# Shaping a minibinder against Treponema LptC

The surface this binder covers is a stretch of β-strand and adjoining loops on LptC, an LPS export ABC transporter protein from Treponema. It presents backbone groups available for hydrogen bonding, among aromatic, aliphatic and charged side chains.

Target sequence: MKKSNRIFSVFLITVLSFSCSLKYAETVNAEDKVPEFVFEDTKLVRYENMKPTLEVTAGTLEQYKNNNETYGKDISFISYDDEGKAETEGSCGIIFADTGKKIYELYDDIELYNAPEKMRFQANMLKWNDKTEQLTSGRSDMVKIEKDDTIMRGSGFSASGVSKTFSFRGNITGTIETSDDTNKVE

Starting binder, 63 residues: MYIFIKIKGKMKGRKLPVSFDDIFFIPEPENEEERKEIYEEGLKLAREEGEEAEEAFKKFWKQ

Predicted structure:
């Protein structure tokens, strides 16, 4: 089941405020500089097979047709499985999407919760490559994962939608909560 | 397969449907005049894609 790919496809619709626009602001004619869509305080609902699969709330969203770029600020979302049950919830401060390259970048206070696996993720930078189905952080960026009694923190996070595995390339620390355990792994 | 994205909120600039690949972005109308304009443009975009897209758009619009 490739439900995570559908969630990231809708993040393509989002938004503003990534500083890279400064390099491109000087280039082009009026039509290329004007976003195709500008949304404020907005809610988007994605439908597949006439069923809602994703809802997104955004403070601001800008979509540019000519270069397939979407910029977003103050994003939250919830996805639904085939039965209409909430599957993944998330939020972040900033999103950038390149629909042509199918690359999605999330920044600032990223929180994700996957209900089927009961896993919670926290990060400050994550990149999704929809062509390879890989989710990565920067090499020095910390990612926190919580599942049951386990909390893991590590840098250089990578996860595969293909193999359904994840790893950390950098240092890893973790804790396991027990009633009598006062020593924690670091 | 065609994906429809319904949009509710403050829009600046063009308030009409657009499409990219097999994804249709449909602004939610605020009145009957907008409803007619949005439907007509959405139908036009779907026809440009082909008969399957047109049928999908009409089905989406009815729900």
């Amino acid at each position: 089941m490739k439900k995570s790919n559908r969630i990231f496809s809708v993040f393509l619709i989002t938004v503003l405020s990534f500083s890279c626009s400064l390099k491109y602001a000087e280039t082009v004619n009026a039509e290329d500089k004007v976003p195709e869509f500008v949304f404020e305080d907005t809610k988007l609902v994605r439908y597949e097979n006439m069923k809602p699969t994703l809802e997104v709330t955004a403070g601001t969203l800008e979509q540019y047709k000519n270069n397939n770029e979407t910029y977003g600020k103050d994003i939250s979302f919830i996805s639904y499985d085939d039965e209409g049950k909430a599957e993944t919830e998330g939020s972040c401060g900033i999103i950038f999407a390149d629909t042509g390259k199918k690359i999605y970048e999330l920044y600032d206070d990223i929180e994700l919760y996957n209900a089927p696996e009961k896993m919670r993720f926290q990060a400050n930078m994550l990149k999704w490559n929809d062509k390879t189905e890989q989710l990565t952080s920067g090499r020095s960026d910390m990612v926190k994962i919580e599942k049951d009694d386990t909390i893991m923190r590590g840098s250089g996070f990578s996860a595969s939608g293909v193999s359904k595995t994840f790893s950390f390339r950098g240092n890893i620390t973790g804790t396991i909560e027990t009633s009598d355990d006062t020593n924690k792994v670091e | 397969m065609y994906i429809f994205i319904k949009i509710k909120g403050k829009m600046k600039g063009r308030k009409l449907p657009v499409s990219f690949d097999d994804i249709f972005f449909i602004p939610e109308p605020e009145n009957e005049e907008e409803r007619k304009e949005i439907y007509e443009e959405g139908l036009k975009l779907a026809r440009e894609e082909g008969e399957e897209a047109e049928e999908a758009f009409k089905k989406f619009w009815k729900q």

All structures and outcomes here are computed rather than measured, with effects on binding judged from models of the complex. Each step mutates the incumbent, the best design so far. Target residues are labelled as such, and all others belong to the binder.

## Step 1

Problem: Predict the outcome of leucine in place of both Ile3 and Phe60 on complex formation.

Solution: Complex formation is predicted to be strongly disfavoured. Ile3, in the first strand, rests against target Arg46 and Glu48, and Phe60, in the second helix, against target Tyr47 and Met50. The variant cannot be placed reliably. Losing a strand-favouring β-branched residue or an aromatic ring could each matter. The starting design stays.

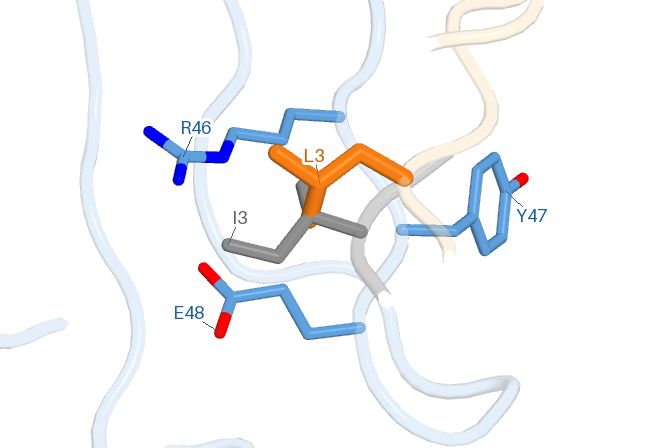
Leucine in place of Ile3 near target Arg46, Tyr47 and Glu48, with the old side chain gray, the new one orange and target residues blue. Dashes in these pictures mark polar contacts in a single prediction; a bond that most other predictions lack is treated as absent in the text.

## Step 2

Problem: With lysine in place of Gly9 and histidine in place of Lys12, would the complex be more or less stable?

Solution: Much less stable, by prediction. In the loop after the first strand, Gly9 grazes target Glu40, Asp41 and Thr42, while Lys12 forms a backbone hydrogen bond with target Val38. No dependable binding arrangement emerges, perhaps because the loop needs glycine's flexibility. Neither mutation is kept.

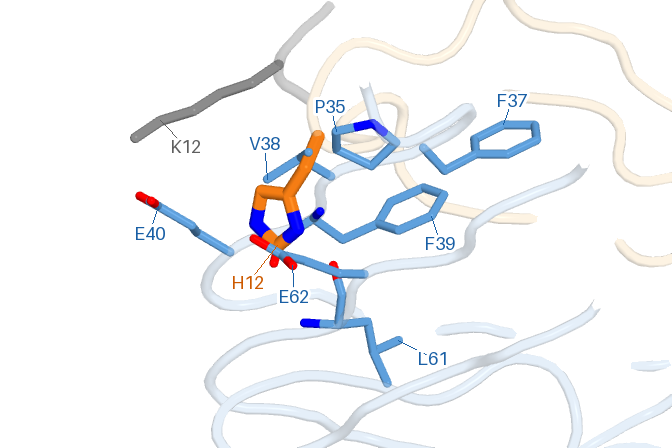
Histidine in place of Lys12, overlaid on the earlier pose near target Phe37, Val38 and Glu40.

## Step 3

Problem: Is the variant with lysine in place of Phe20 and leucine in place of Gln63 a poorer binder than the incumbent?

Solution: No, it is predicted to bind better. At the chain's end, Gln63 meets only target Met50, whereas leucine also covers target Tyr47, plausibly extending a hydrophobic patch. In the second strand, Phe20 has no lasting contact and lysine just brushes target Asn68. Although Ile7 loses its packing with target Leu44, and Lys12 with target Val38, both mutations carry forward.

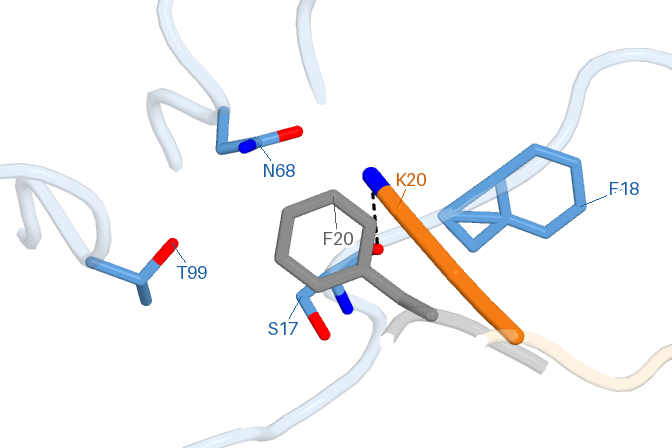
Lysine in place of Phe20, with target Ser17, Phe18, Asn68 and Thr99.

## Step 4

Problem: Predict how arginine in place of Lys6 and valine in place of Ile7 affect complex formation.

Solution: Complex formation is predicted to be favoured. In the first strand, Arg6 keeps lysine's backbone bond to target Val45 and its packing against target Tyr47, and adds a hydrogen bond to that tyrosine. Val7 holds target Phe39 and recovers target Leu44, while Lys20 gains a salt bridge to target Glu36. Any of these may contribute, and the variant becomes the incumbent.

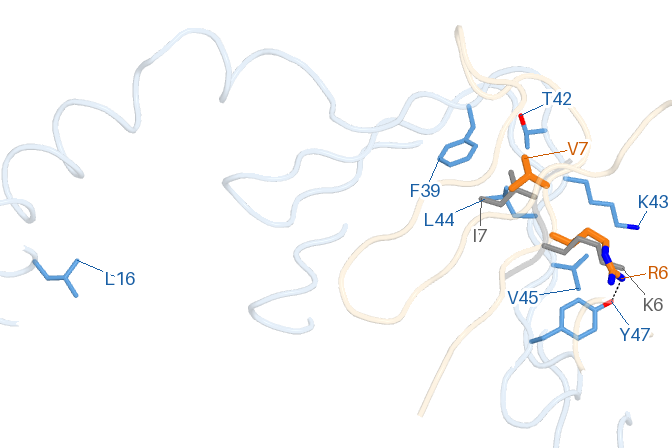
Arginine in place of Lys6 and valine in place of Ile7, with target Phe39, Leu44, Val45 and Tyr47.

## Step 5

Problem: If leucine went in place of Gly9 and alanine in place of Val18, would the complex be more or less stable?

Solution: Far less stable in the model. Leu9 makes only glancing contacts, and the small Ala18, in the second strand, nearly lets go of target Phe37. The loop also loosens: Lys10 and Lys12 lose their backbone bonds to target Glu40 and Val38, and Met11 leaves target Phe39. The incumbent stands.

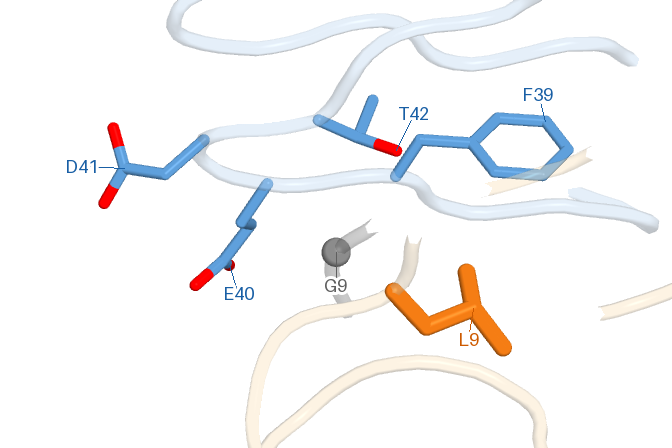
Leucine in place of Gly9, with target Phe39, Glu40, Asp41 and Thr42.

## Step 6

Problem: Do phenylalanine in place of Ala56 and valine in place of Leu63 make a poorer binder?

Solution: Yes, a poorer binder is predicted. Phe56, in the second helix, settles against target Met50, which alanine hardly reaches. The shorter Val63, however, gives up that methionine and retains only target Tyr47. The exchange apparently does not pay, and both mutations are dropped.

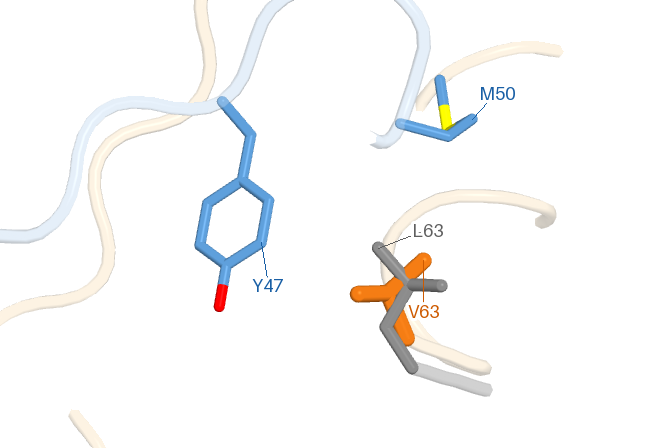
Valine in place of Leu63, with target Tyr47 and Met50.

## Step 7

Problem: Predict the effect on complex formation of tryptophan in place of Arg6, isoleucine in place of Lys10 and glutamate in place of Phe25.

Solution: Complex formation is predicted to be heavily disfavoured. In the incumbent, Arg6 bonds to target Val45 and Tyr47, Lys10 bonds to target Glu40, and Phe25, in the third strand, covers target Phe37 and Phe39. A charge beside those rings is probably costly, but the variant yields no trustworthy pose to inspect. It is discarded.

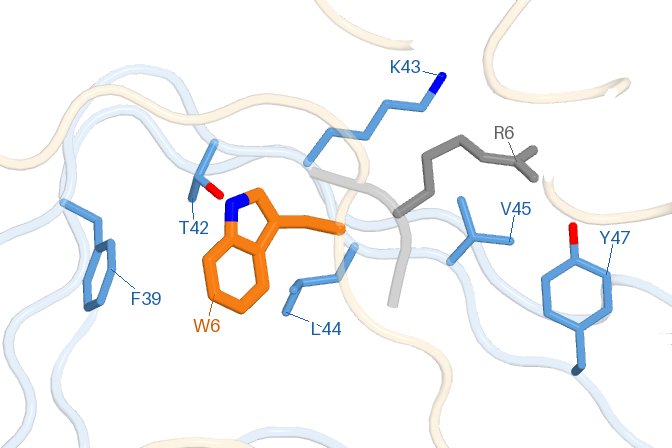
Tryptophan in place of Arg6, with target Lys43, Leu44, Val45 and Tyr47.

## Step 8

Problem: With asparagine in place of Gly13, isoleucine in place of Val18 and phenylalanine in place of Trp61, would the complex be more or less stable?

Solution: More stable, as computed. Gly13 has no persistent contact, but asparagine at this loop position hydrogen-bonds to the backbone of target Pro35, Glu36 and Val38 and lies against target Phe37 and Val38. Ile18 keeps valine's contact with target Phe37, Met11 gains one there, and Lys12 reaches target Glu40. Position 61 stays out of the interface. Asn13 seems the likeliest contributor, though it is not tested alone. All three mutations carry forward.

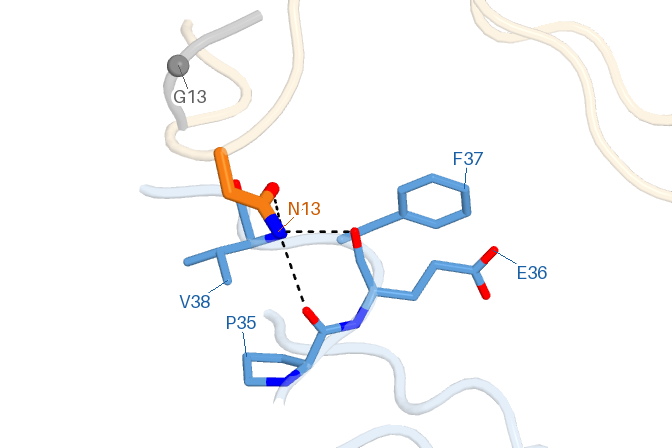
Asparagine in place of Gly13, with target Pro35, Glu36, Phe37 and Val38.

## Step 9

Problem: Is the variant with methionine in place of Phe25 and threonine in place of Ala56 a poorer binder?

Solution: Yes, it is expected to bind more weakly. Phe25 spans target Phe37 and Phe39, while methionine reaches only the latter, suggesting that the broad ring fits better. Thr56, like alanine, skims target Met50. Phe4 also loses that methionine, and Asn13 loses target Pro35 and Phe37. The incumbent is retained.

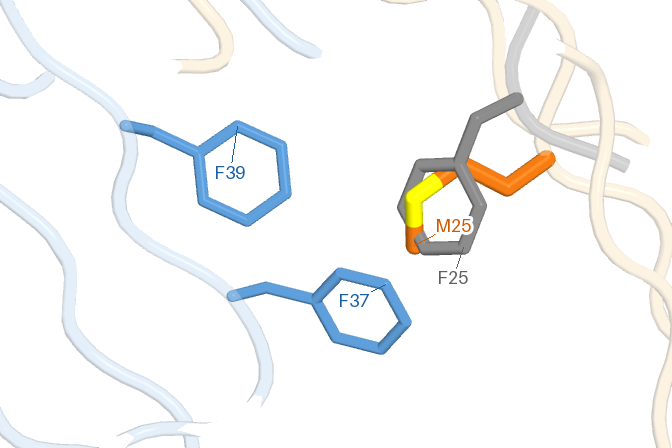
Methionine in place of Phe25, with target Phe37 and Phe39.

## Step 10

Problem: Predict the outcome of methionine in place of Ile5 and tyrosine in place of Lys10 on complex formation.

Solution: Complex formation is predicted to be strongly disfavoured. The binder sits differently: Ile5 lies against target Leu44 and Arg46, but Met5 meets target Phe18, Phe39, Thr42 and Leu44. Tyr10 bonds through its backbone to target Val38 instead of target Glu40 and Thr42. The new contacts seem to reflect a shifted, less suitable alignment, and neither mutation stays.

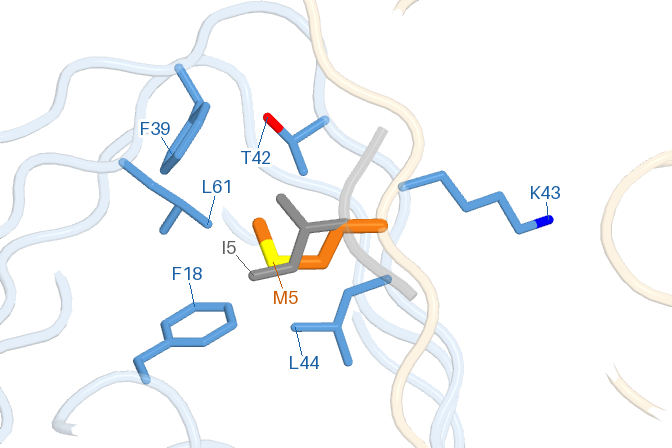
Methionine in place of Ile5, with the old binder overlaid on the new pose near target Phe18, Phe39, Thr42 and Leu44.

## Step 11

Problem: If valine went in place of Ile3 and methionine in place of Leu63, would the complex be more or less stable?

Solution: Less stable, by prediction. Val3 still meets target Arg46, and Met63 still covers target Tyr47 and Met50, so the local contacts do not explain the result. Farther away, Met11 and Asn13 lose their packing with target Phe37. The incumbent holds.

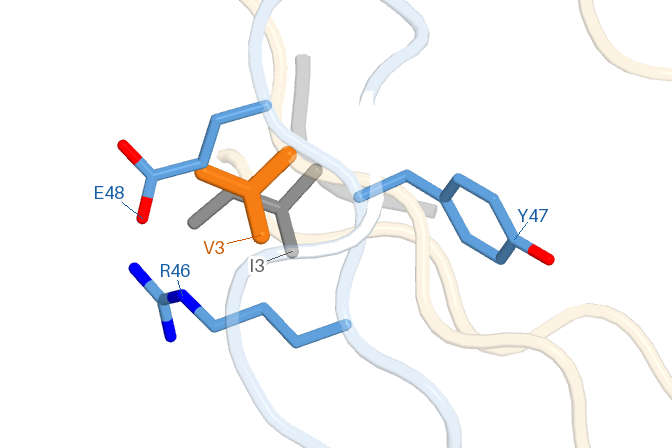
Valine in place of Ile3, with target Arg46, Tyr47 and Glu48.

## Step 12

Problem: Do leucine in place of Ile3 and arginine in place of Lys59 make a poorer binder?

Solution: Yes, a far poorer one in the model. Leu3 keeps target Arg46 and adds target Glu48, and Arg59, in the second helix, preserves lysine's contact with target Met50. Yet Phe4 slips off that methionine and Phe25 off target Phe37. Together with step 1, this hints that leucine suits position 3 badly, although it never appears alone. Both mutations are dropped.

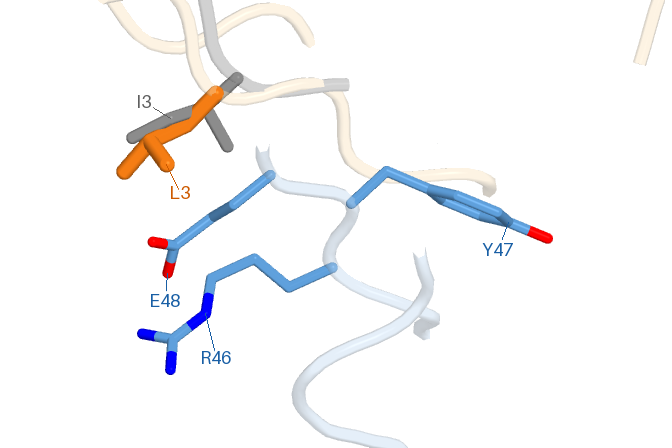
Leucine in place of Ile3, with target Arg46, Tyr47 and Glu48.

## Step 13

Problem: Predict how leucine in place of Met1 and glutamate in place of Arg6 affect complex formation.

Solution: Complex formation is predicted to be greatly disfavoured. Either residue at position 1 only grazes target Asn49. Glu6 keeps the hydrogen bonds to target Val45 and Tyr47 but no longer lies against the tyrosine, and Lys12 loses its packing with target Glu40. A long, positive side chain may suit the aromatic ring better than a shorter acid. The incumbent stays.

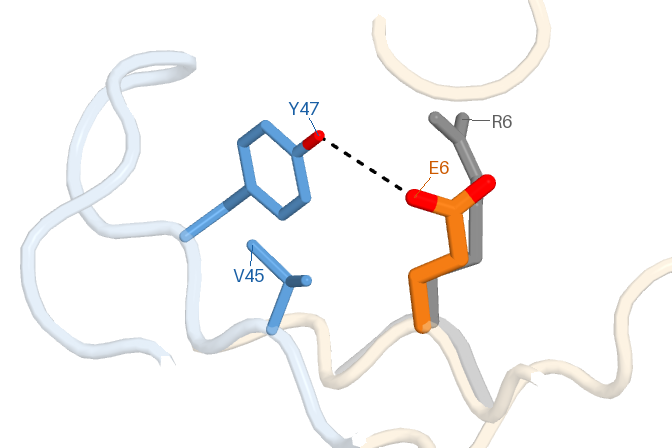
Glutamate in place of Arg6, with the old binder overlaid on the new pose near target Val45 and Tyr47.

## Step 14

Problem: With asparagine in place of Lys8 and leucine in place of Met11, would the complex be more or less stable?

Solution: Much less stable, as computed. Lys8 pairs its backbone with target Lys43, and Met11 reaches from the loop to target Phe37 and Phe39. The variant's placement is uncertain. Asparagine's low strand propensity or leucine's branched shape could be responsible, and neither is kept.

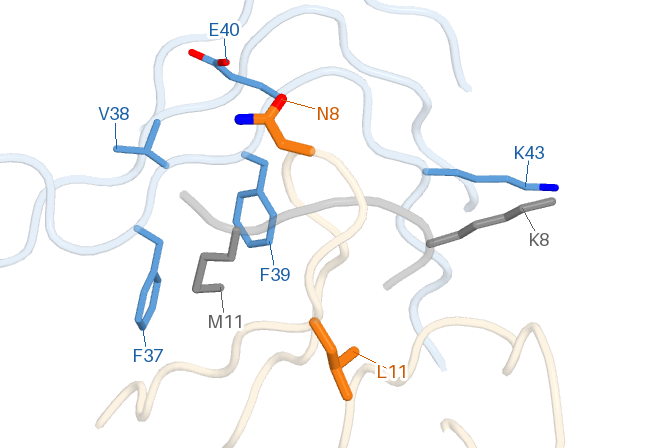
Leucine in place of Met11 and asparagine in place of Lys8, overlaid on the earlier pose near target Phe37, Phe39 and Lys43.

## Step 15

Problem: Is the variant with glutamate in place of Gly9 and asparagine in place of Lys20 a poorer binder?

Solution: Yes, it is predicted to be far poorer, with no convincing bound arrangement. Lys20 lies against target Glu36 and Phe37, making a salt bridge to the glutamate that neutral asparagine cannot replace. Glutamate at position 9 would also restrict the loop and bring like charge near target Asp41. Either change might explain the loss, and the incumbent stands.

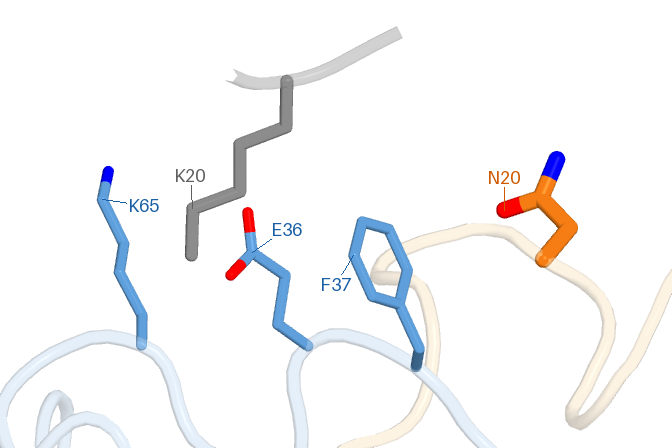
Asparagine in place of Lys20, overlaid on the earlier pose near target Glu36, Phe37 and Lys65.

## Step 16

Problem: Predict the effect on complex formation of glutamine in place of Met1, serine in place of Gly9 and phenylalanine in place of Ala56.

Solution: Complex formation is predicted to be strongly disfavoured, and no reliable pose is found. The original contacts are too faint to explain this: Met1 with target Asn49, Gly9 with target Asp41 and Thr42, and Ala56 with target Met50. Every variant lacking Gly9 fares far worse, which suggests a need for backbone angles that glycine adopts most easily. None of the three is kept.

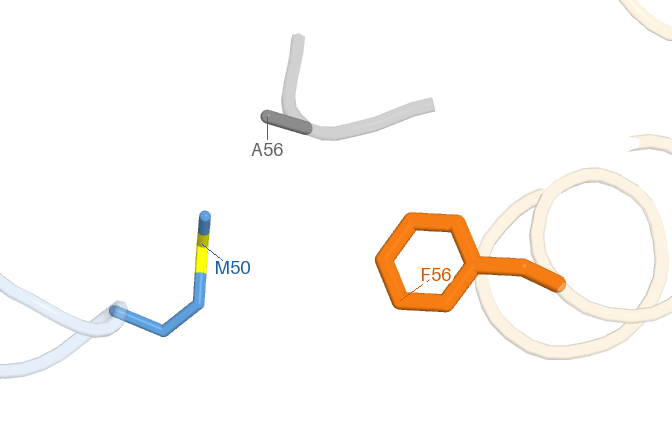
Phenylalanine in place of Ala56, overlaid on the earlier pose near target Met50.

## What this target wants

The best design overall comes from step 8 and is predicted to bind far better than the start, with a confidently modelled interface. It carries Arg6, Val7, Asn13, Ile18, Lys20, Phe61 and Leu63.

Final sequence: MYIFIRVKGKMKNRKLPISKDDIFFIPEPENEEERKEIYEEGLKLAREEGEEAEEAFKKFFKL

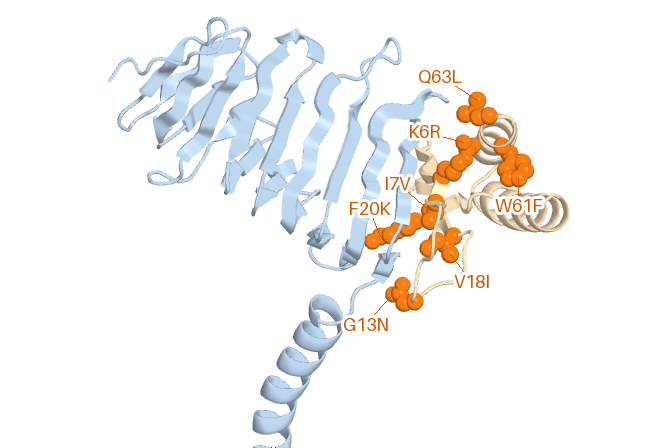
The whole final complex, with the target pale blue, the binder pale orange and side chains that differ from the start as orange spheres.

The predictions favour a binder whose backbone pairs with the target's, with positions 4, 6, 8, 10 and 12 bonded to target Tyr47, Val45, Lys43, Glu40 and Val38 respectively. Along the first strand they favour β-branched side chains: Ile3, Ile5 and Val7 against target Arg46, Leu44 and Phe39.

Two hydrophobic patches flank this pairing. Target Tyr47 and Met50 are best covered by aromatic Phe4 and Phe60, aliphatic Leu63, and the long, positive Arg6 and Lys59. Target Phe37 and Phe39 are best covered by flexible Met11, branched Ile18 and aromatic Phe25. Nearby, the models favour an amide at position 13 to bond to the target backbone, and lysines at 12 and 20 for salt bridges to target Glu40 and Glu36.

The predictions argue against replacing Gly9, altering Ile3 or Ile5, putting an acid at 6 or 25, shrinking 18 or 63, and removing the charge at 20. Because the mutations always come in groups, each of these preferences remains an inference.